The target is a HIT family protein from the Burkholderia cepacia complex.

Target sequence: PPCSGGRAAPRGGGGGGRPGAGGGGPPGAPPHYPGFCRVIWGAHVAEFSDLGEPERAHLMRVVYAVERAVRRVMQPNKVNLASLGNMVPHVHWHVIPRFSNDAHFPQPVWAPRQRSVSEALLRSRAAQASLLHNAVREEIQRMTDSRQA

Starting minibinder sequence: MKLKKYRDIVLRISIYEDEDGEEIYKLNVVRKEKGRKKPRLLKRIVSDDLSEAIEKISEYLEKNGLAVQLEINLNDPGFDEIYEEEEEEEEEEE

Modelled complex:
């Protein structure tokens, strides 16, 4: 596909990666991703397609609002949106700000680490992320105002 | 502002309708504690005014130097019962 910038990566693991190190992240939150957000459907629903259309629409509008907030506040290189729920009986979506110098870029956050990220950088991103709940409120209100117009 | 342990603290904003159809917001700040099945509740606000609730939560987080992971919970006011399940499940790195 033309949107893929890379071919299969060369073997031999370069420079920044640290495969095999678990990292010891706490449950539900990767340690290297300040600004990581989840949108969760609270009732027990196994699959996205088990939701009715109004519920799916509502869920995805909120996911969209959260992505807009993350982009505005953190200005990441990319945002990952993923619903991977093998272990939890709730539909949920991850919204993950990605930076070219994050621990796993360009790989998914569940892949082996590609590099270390300094504590200073993590604190800086955590400080940015401290504004996310305000931005999410703004985006949710914008969504609600649009419905009433 | 002090940013102590962003990995252990979650702000969960639950958005649901009460029995009269009014939209209600429940904001829980919780801390995961080693060796416990349930997270510790640090702060809770229940309100029909999201702006007011967010202002109060912002003040609390700033005063305590907390950086949080954000979760939005939709549709079910009882979702708090599953904090423990989500904290006990780990995604494996590969």
């Amino acid at each position: 596909p033309p949107c893929s910038g890379g071919r299969a990566a060369p073997r031999g693991g370069g420079g920044g990666g640290r495969p095999g190190a678990g990292g010891g992240g706490p449950p539900g939150a990767p340690p290297h991703y300040p600004g990581f957000c989840r949108v969760i459907w609270g009732a027990h629903v196994a699959e996205f397609s088990d939701l009715g259309e109004p519920e799916r629409a509502h869920l995805m509008r909120v996911v969209y609002a959260v992505e807009r907030a993350v982009r505005r506040v953190m200005q990441p290189n990319k945002v990952n949106l993923a619903s991977l729920g093998n272990m939890v009986p709730h539909v949920h979506w991850h919204v993950i700000p990605r930076f070219s110098n994050d621990a796993h870029f360009p790989q998914p956050v569940w892949a082996p680490r590609q590099r270390s990220v300094s504590e200073a950088l993590l604190r800086s991103r955590a400080a940015q992320a401290s504004l996310l709940h305000n931005a999410v409120r703004e985006e949710i209100q914008r969504m609600t105002d649009s419905r009433q117009a | 502002m002090k940013l102590k342990k962003y990995r252990d603290i979650v702000l969960r904003i639950s958005i649901y309708e009460d029995e009269d159809g009014e939209e209600i917001y429940k904001l829980n700040v919780v801390r995961k504690e080693k060796g416990r099945k349930k997270p510790r509740l640090l702060k809770r606000i229940v309100s029909d005014d999201l702006s007011e609730a967010i202002e109060k939560i912002s003040e609390y987080l700033e005063k305590n130097g907390l950086a949080v992971q954000l979760e939005i919970n939709l549709n079910d006011p009882g979702f708090d019962e599953i904090y423990e399940e989500e904290e006990e499940e780990e995604e494996e790195e590969e």

All structures and binding outcomes here are computed predictions, not measurements.

Is the starting binder upgraded by the substitutions N75D and F79Y?

Prediction: No, this is more of a sidegrade, and the starting design remains the incumbent. Binder loop residue D75 still rests against target W41 but loses the hydrogen bonds N75 makes to W41 and the A43 backbone. Binder Y79 keeps the phenylalanine's contacts with target I40, G42 and H90.

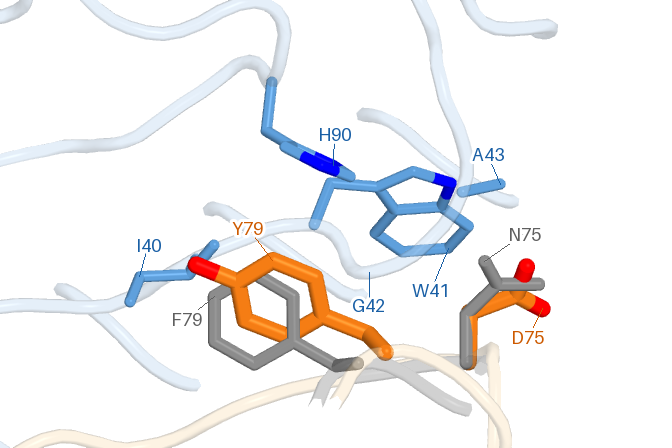
N75D and F79Y near target I40, W41, A43 and H90, with old side chains gray, new ones orange and target residues blue. Dashes in these pictures mark polar contacts in a single prediction; a bond that most other predictions lack is treated as absent in the text.

How do Q69N and F79Y alter the way the binder recognises the target?

Prediction: Recognition improves, and this design becomes the incumbent. On the binder's fourth strand, Q69 only grazes target F36, whereas the shorter N69 packs against it and hydrogen-bonds to the backbone of Y33 and G35. The binder shifts, and its Y6 gains hydrogen bonds to target H32 and E119. Since Y79's contacts are unchanged, N69 is the likelier contributor, though it is not tested alone.

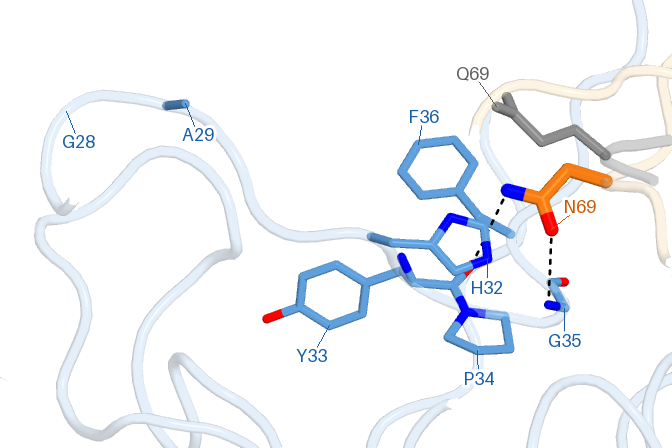
Q69N beside target Y33, G35 and F36.

Should the design with L11Q and E71Y be considered a gain-of-binding variant?

Prediction: No, it loses a great deal of predicted binding. On the binder's first strand, L11 lies against target H133, a contact the polar Q11 does not hold. On the fourth strand, Y71 replaces a salt bridge to target R38 with a hydrogen bond. The binder moves and loses bonds to target H32 and G35. Either substitution could be responsible.

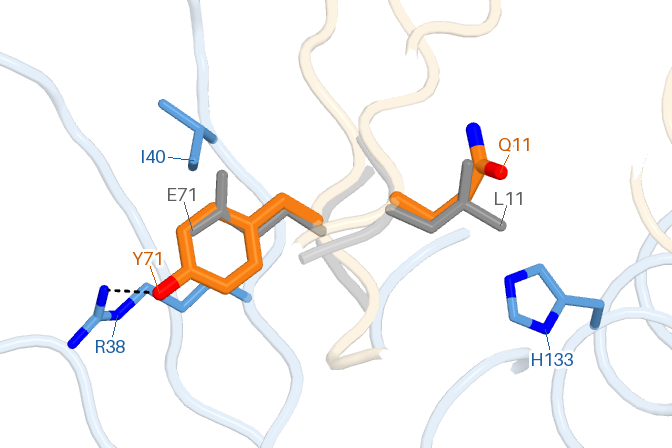
L11Q and E71Y with target H133, R38 and I40.

How would binding shift if the incumbent took on L70Y and I72S?

Prediction: It would likely weaken sharply. In the incumbent, binder L70 and I72 pair through their backbones with a target strand, while L70's side chain meets target H133 and V136, and I72's meets V39 and V62. The new design has no reliable modelled placement. Tyrosine may crowd this largely nonpolar surface, and serine may leave it underfilled.

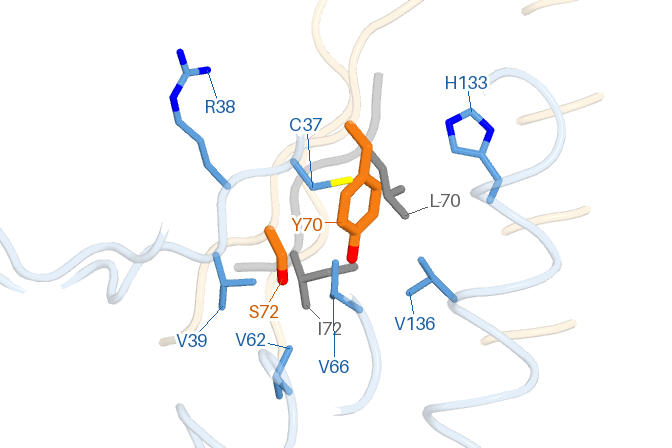
L70Y and I72S among target V39, V62, H133 and V136.

Should I prioritize Y6F with I72A when choosing which binders to make?

Prediction: No, deprioritize it, as expected binding falls steeply. Phenylalanine lacks the hydroxyl that lets binder loop residue Y6 bond to target E119, and alanine removes most of the side chain that binder I72 sets against target V39 and V62. No dependable complex emerges, so the two effects cannot be separated.

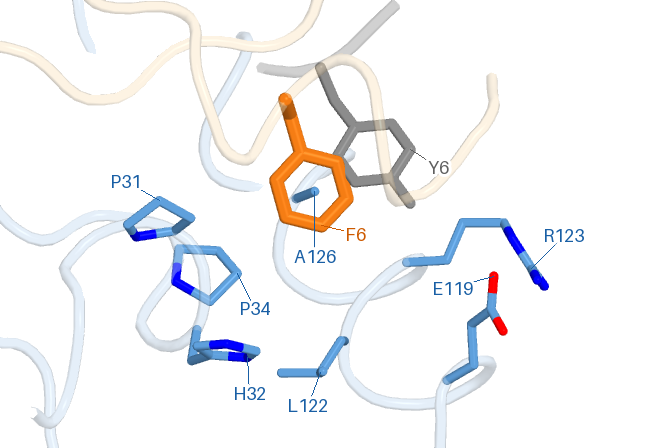
Y6F near target H32, E119, L122, R123 and A126.

Is the combination of R7A and L70T an upgrade?

Prediction: No, it is a large downgrade. Binder loop residue R7 touches target H32 and forms a salt bridge with E119, and alanine does neither. Binder T70, smaller and more polar than leucine, only brushes the target and loses the backbone pairing with R38. The binder shifts, apparently loosened at both sites.

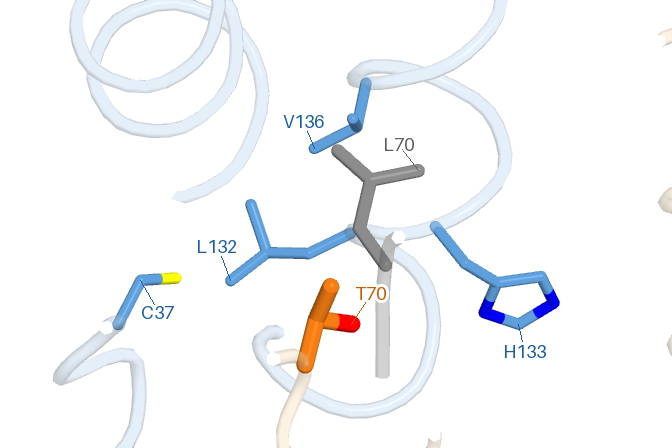
L70T facing target C37, L132, H133 and V136.

How do S51D and N73Y affect recognition of the target?

Prediction: Recognition is essentially unchanged, so the incumbent stays. On the binder's helix, D51 trades a hydrogen bond to target Q141 for a salt bridge with R137. On the fourth strand, Y73 trades a hydrogen bond to the target's G42 backbone for packing against I40. The binder shifts, and these exchanges may simply balance.

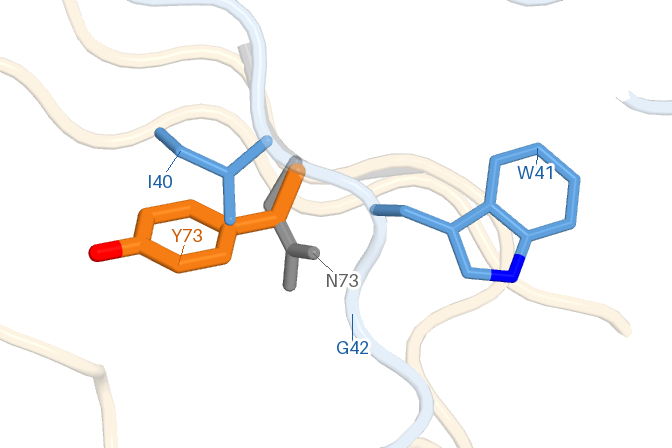
N73Y alongside target I40, W41 and G42.

Do L11M and N69S make a gain-of-binding variant?

Prediction: No, the design loses predicted binding. Binder M11 preserves the contact with target H133, but S69 merely skims target A29 and F36, without asparagine's bonds to Y33 and G35. Binder Y6 and R7 also lose interactions with target H32. Serine may be too short to secure this target loop.

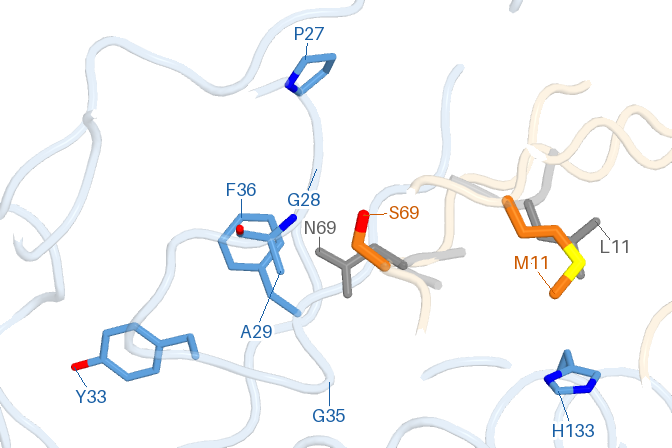
N69S and L11M with target A29, Y33, G35, F36 and H133.

How would binding shift with R7F and N69V?

Prediction: It would likely weaken. Binder F7 spreads across target A29, P30, P31, Y33 and P34 but gives up the salt bridge to E119. Binder V69 touches target A29 and has no side-chain amide to bond with Y33 and G35. The added nonpolar contact seems a poor substitute for those polar links.

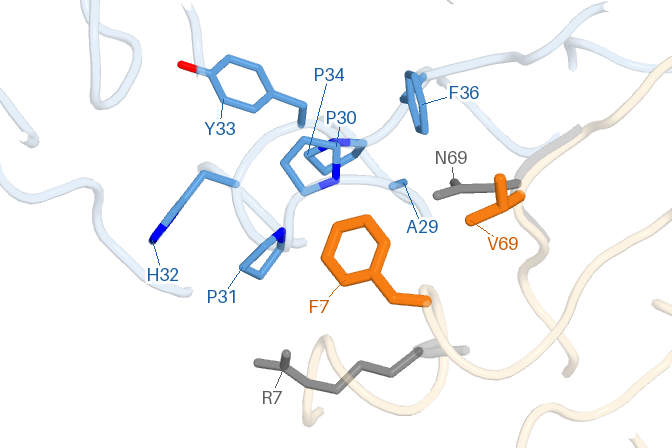
R7F and N69V near target A29 to P34 and F36, with the old binder overlaid on the new pose.

Should I prioritize a binder carrying Y6R and L70M?

Prediction: No, deprioritize it, because expected binding falls. Binder M70 retains the backbone pairing with target R38 and the packing on H133 and V136. Binder R6, however, makes no lasting contact, whereas tyrosine bonds to target H32 and E119 and lies against L122, R123 and A126. Losing that ring is the more plausible cause.

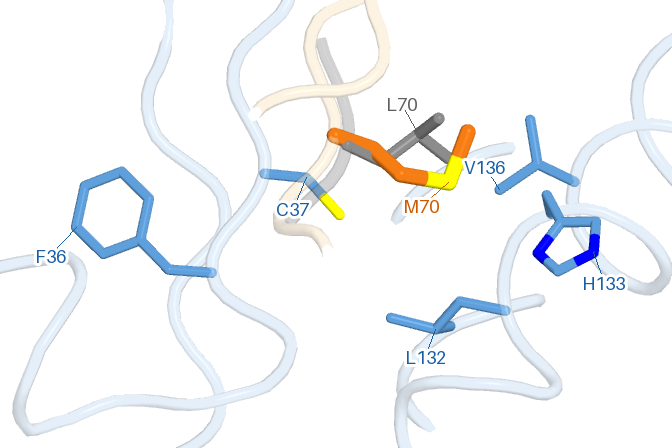
L70M beside target L132, H133 and V136.

Is K32D with E71K an upgrade?

Prediction: No, it is a sidegrade, and the incumbent stays. Binder loop residue K32 sits near the like-charged target R38, and D32 removes that pairing without making a stable contact. Binder K71 places a new positive charge near R38 in place of the salt bridge. The effects may offset each other, or the bridge may matter little.

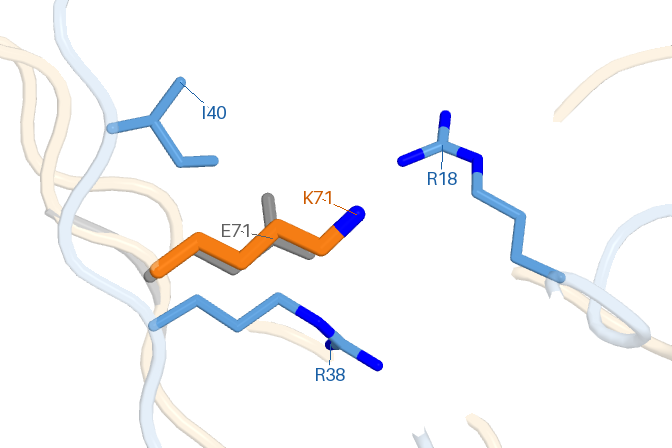
E71K near target R18, R38 and I40, with the old binder overlaid on the new pose.

How do L11Y and L74G alter recognition?

Prediction: Recognition worsens greatly. Binder L74, on the fourth strand, nestles among target V39, W41, L59 and V62 while its backbone bonds to I40 and G42. Glycine would vacate that hydrophobic pocket, and binder Y11 would need more room than leucine beside target H133. Both explanations are tentative, as the design finds no convincing position on the target.

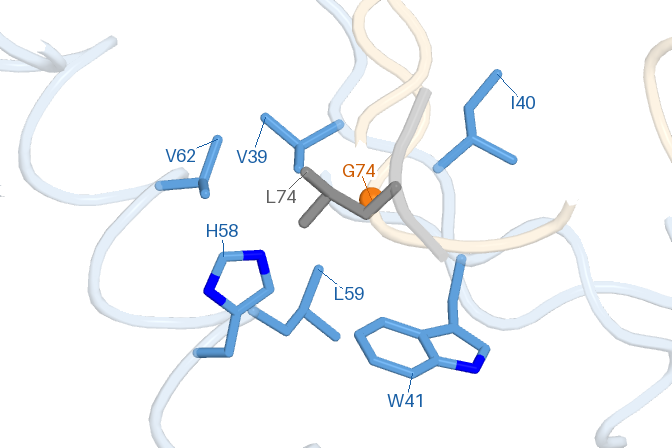
L74G amid target V39, W41, L59 and V62.

Should the design with N73Y and D76S be considered a gain-of-binding variant?

Prediction: Yes, it gains predicted binding and becomes the incumbent. Binder Y73 again exchanges the bond to target G42 for packing on I40. In the following binder loop, S76 touches target G42 just as aspartate does. N73Y brings no net gain alongside S51D, so its partner substitution seems to matter, but the contacts do not show why.

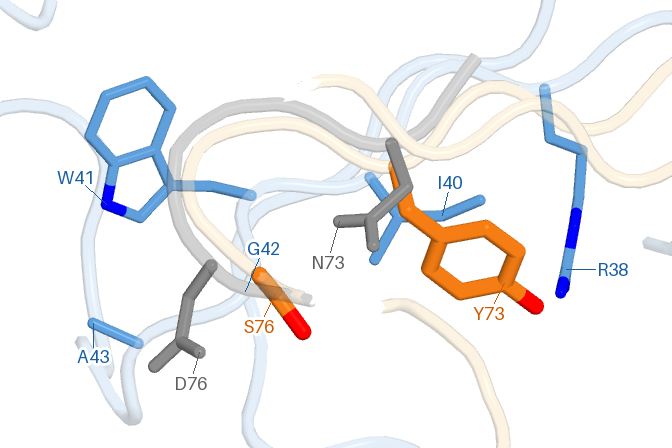
N73Y and D76S next to target I40 and G42.

How would binding shift if the incumbent took on L3R and A67K?

Prediction: It would likely weaken. Binder loop residue L3 packs against target A126 and A127 and bonds through its backbone to R123, all of which R3 loses. In another binder loop, K67 extends alanine's contact with target A126 to A127 and S130, but the binder shifts and loses bonds to target E119 and Y33. Long, charged side chains may suit this alanine-rich helix face poorly.

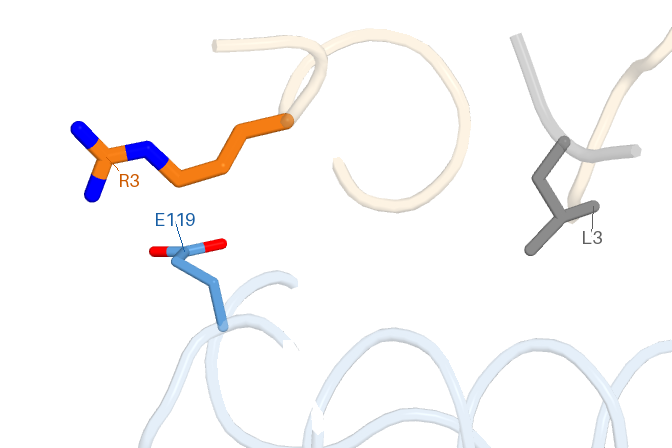
L3R with target E119, showing the old binder overlaid on the new pose.

Should I prioritize L3I with S14F?

Prediction: Yes, prioritize it, since expected binding rises, making this the incumbent. Binder I3 keeps the backbone bond to target R123 and the contact with A127, though not A126, and binder Y6 gains packing on target H32. Position 14, on the binder's first strand, has no persistent target contact as either serine or phenylalanine. These small differences do not clearly explain the gain.

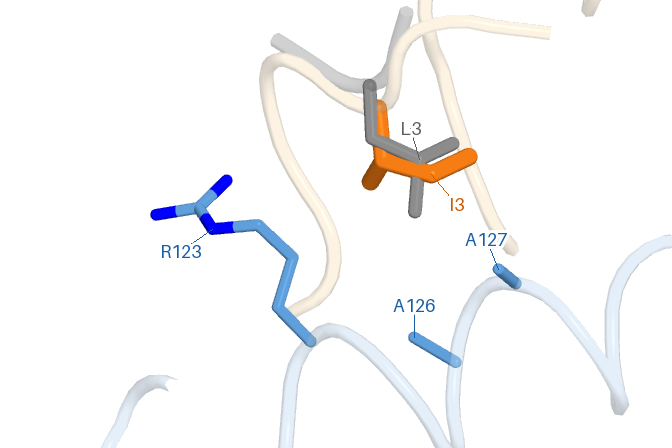
L3I against target R123, A126 and A127.

Is L70Q with L74S an upgrade?

Prediction: No, it is a major downgrade. Binder Q70 keeps the backbone pairing with target R38 and adds pairing with F36. Binder S74 keeps its backbone bonds and gains a hydrogen bond to target H58, but loses contact with V39, L59 and V62. Extra hydrogen bonds apparently cannot replace the leucines' hydrophobic packing.

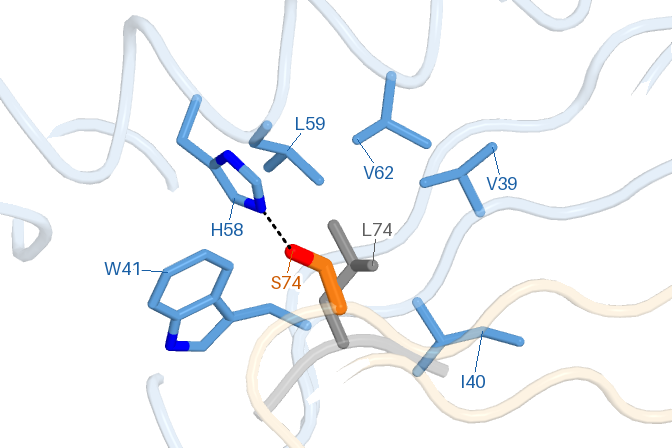
L74S among target V39, W41, H58, L59 and V62.

The best design overall carries L3I, S14F, Q69N, N73Y, D76S and F79Y. It has a confidently modelled interface and is predicted to bind far better than the starting design.

Final sequence: MKIKKYRDIVLRIFIYEDEDGEEIYKLNVVRKEKGRKKPRLLKRIVSDDLSEAIEKISEYLEKNGLAVNLEIYLNSPGYDEIYEEEEEEEEEEE

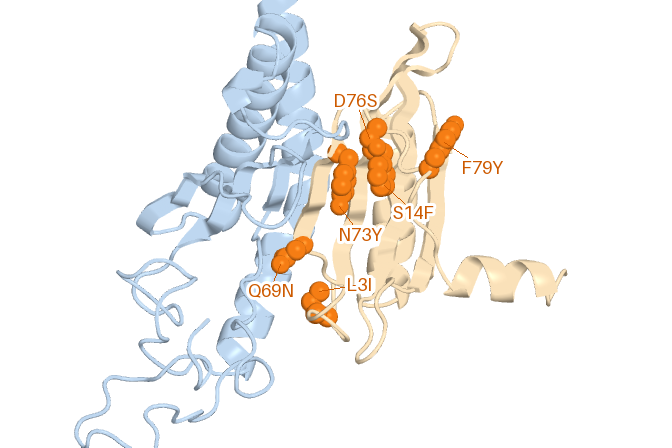
The final complex, with the target pale blue, the binder pale orange and side chains that differ from the start as orange spheres.

Although the substitutions are all tested in pairs, the predictions consistently favor a binder strand that pairs with target R38, I40 and G42 and presents large aliphatic side chains. Binder L70 lies against target C37, L132 and H133, I72 against V62, and L74 in the pocket of V39, W41, L59 and V62.

Around that core, they favor asparagine at binder position 69 for the target's Y33 and G35 backbone, and binder Y6 and R7 for target H32 and E119. They also favor aliphatic residues at binder positions 3 and 11, facing target A127 and H133. Binder positions 51, 71, 73, 75, 76 and 79 appear more tolerant.

The predictions argue against small or polar replacements at binder positions 70, 72 and 74, against long, charged residues facing target A126 and A127, and against giving up the polar links at binder positions 6, 7 and 69.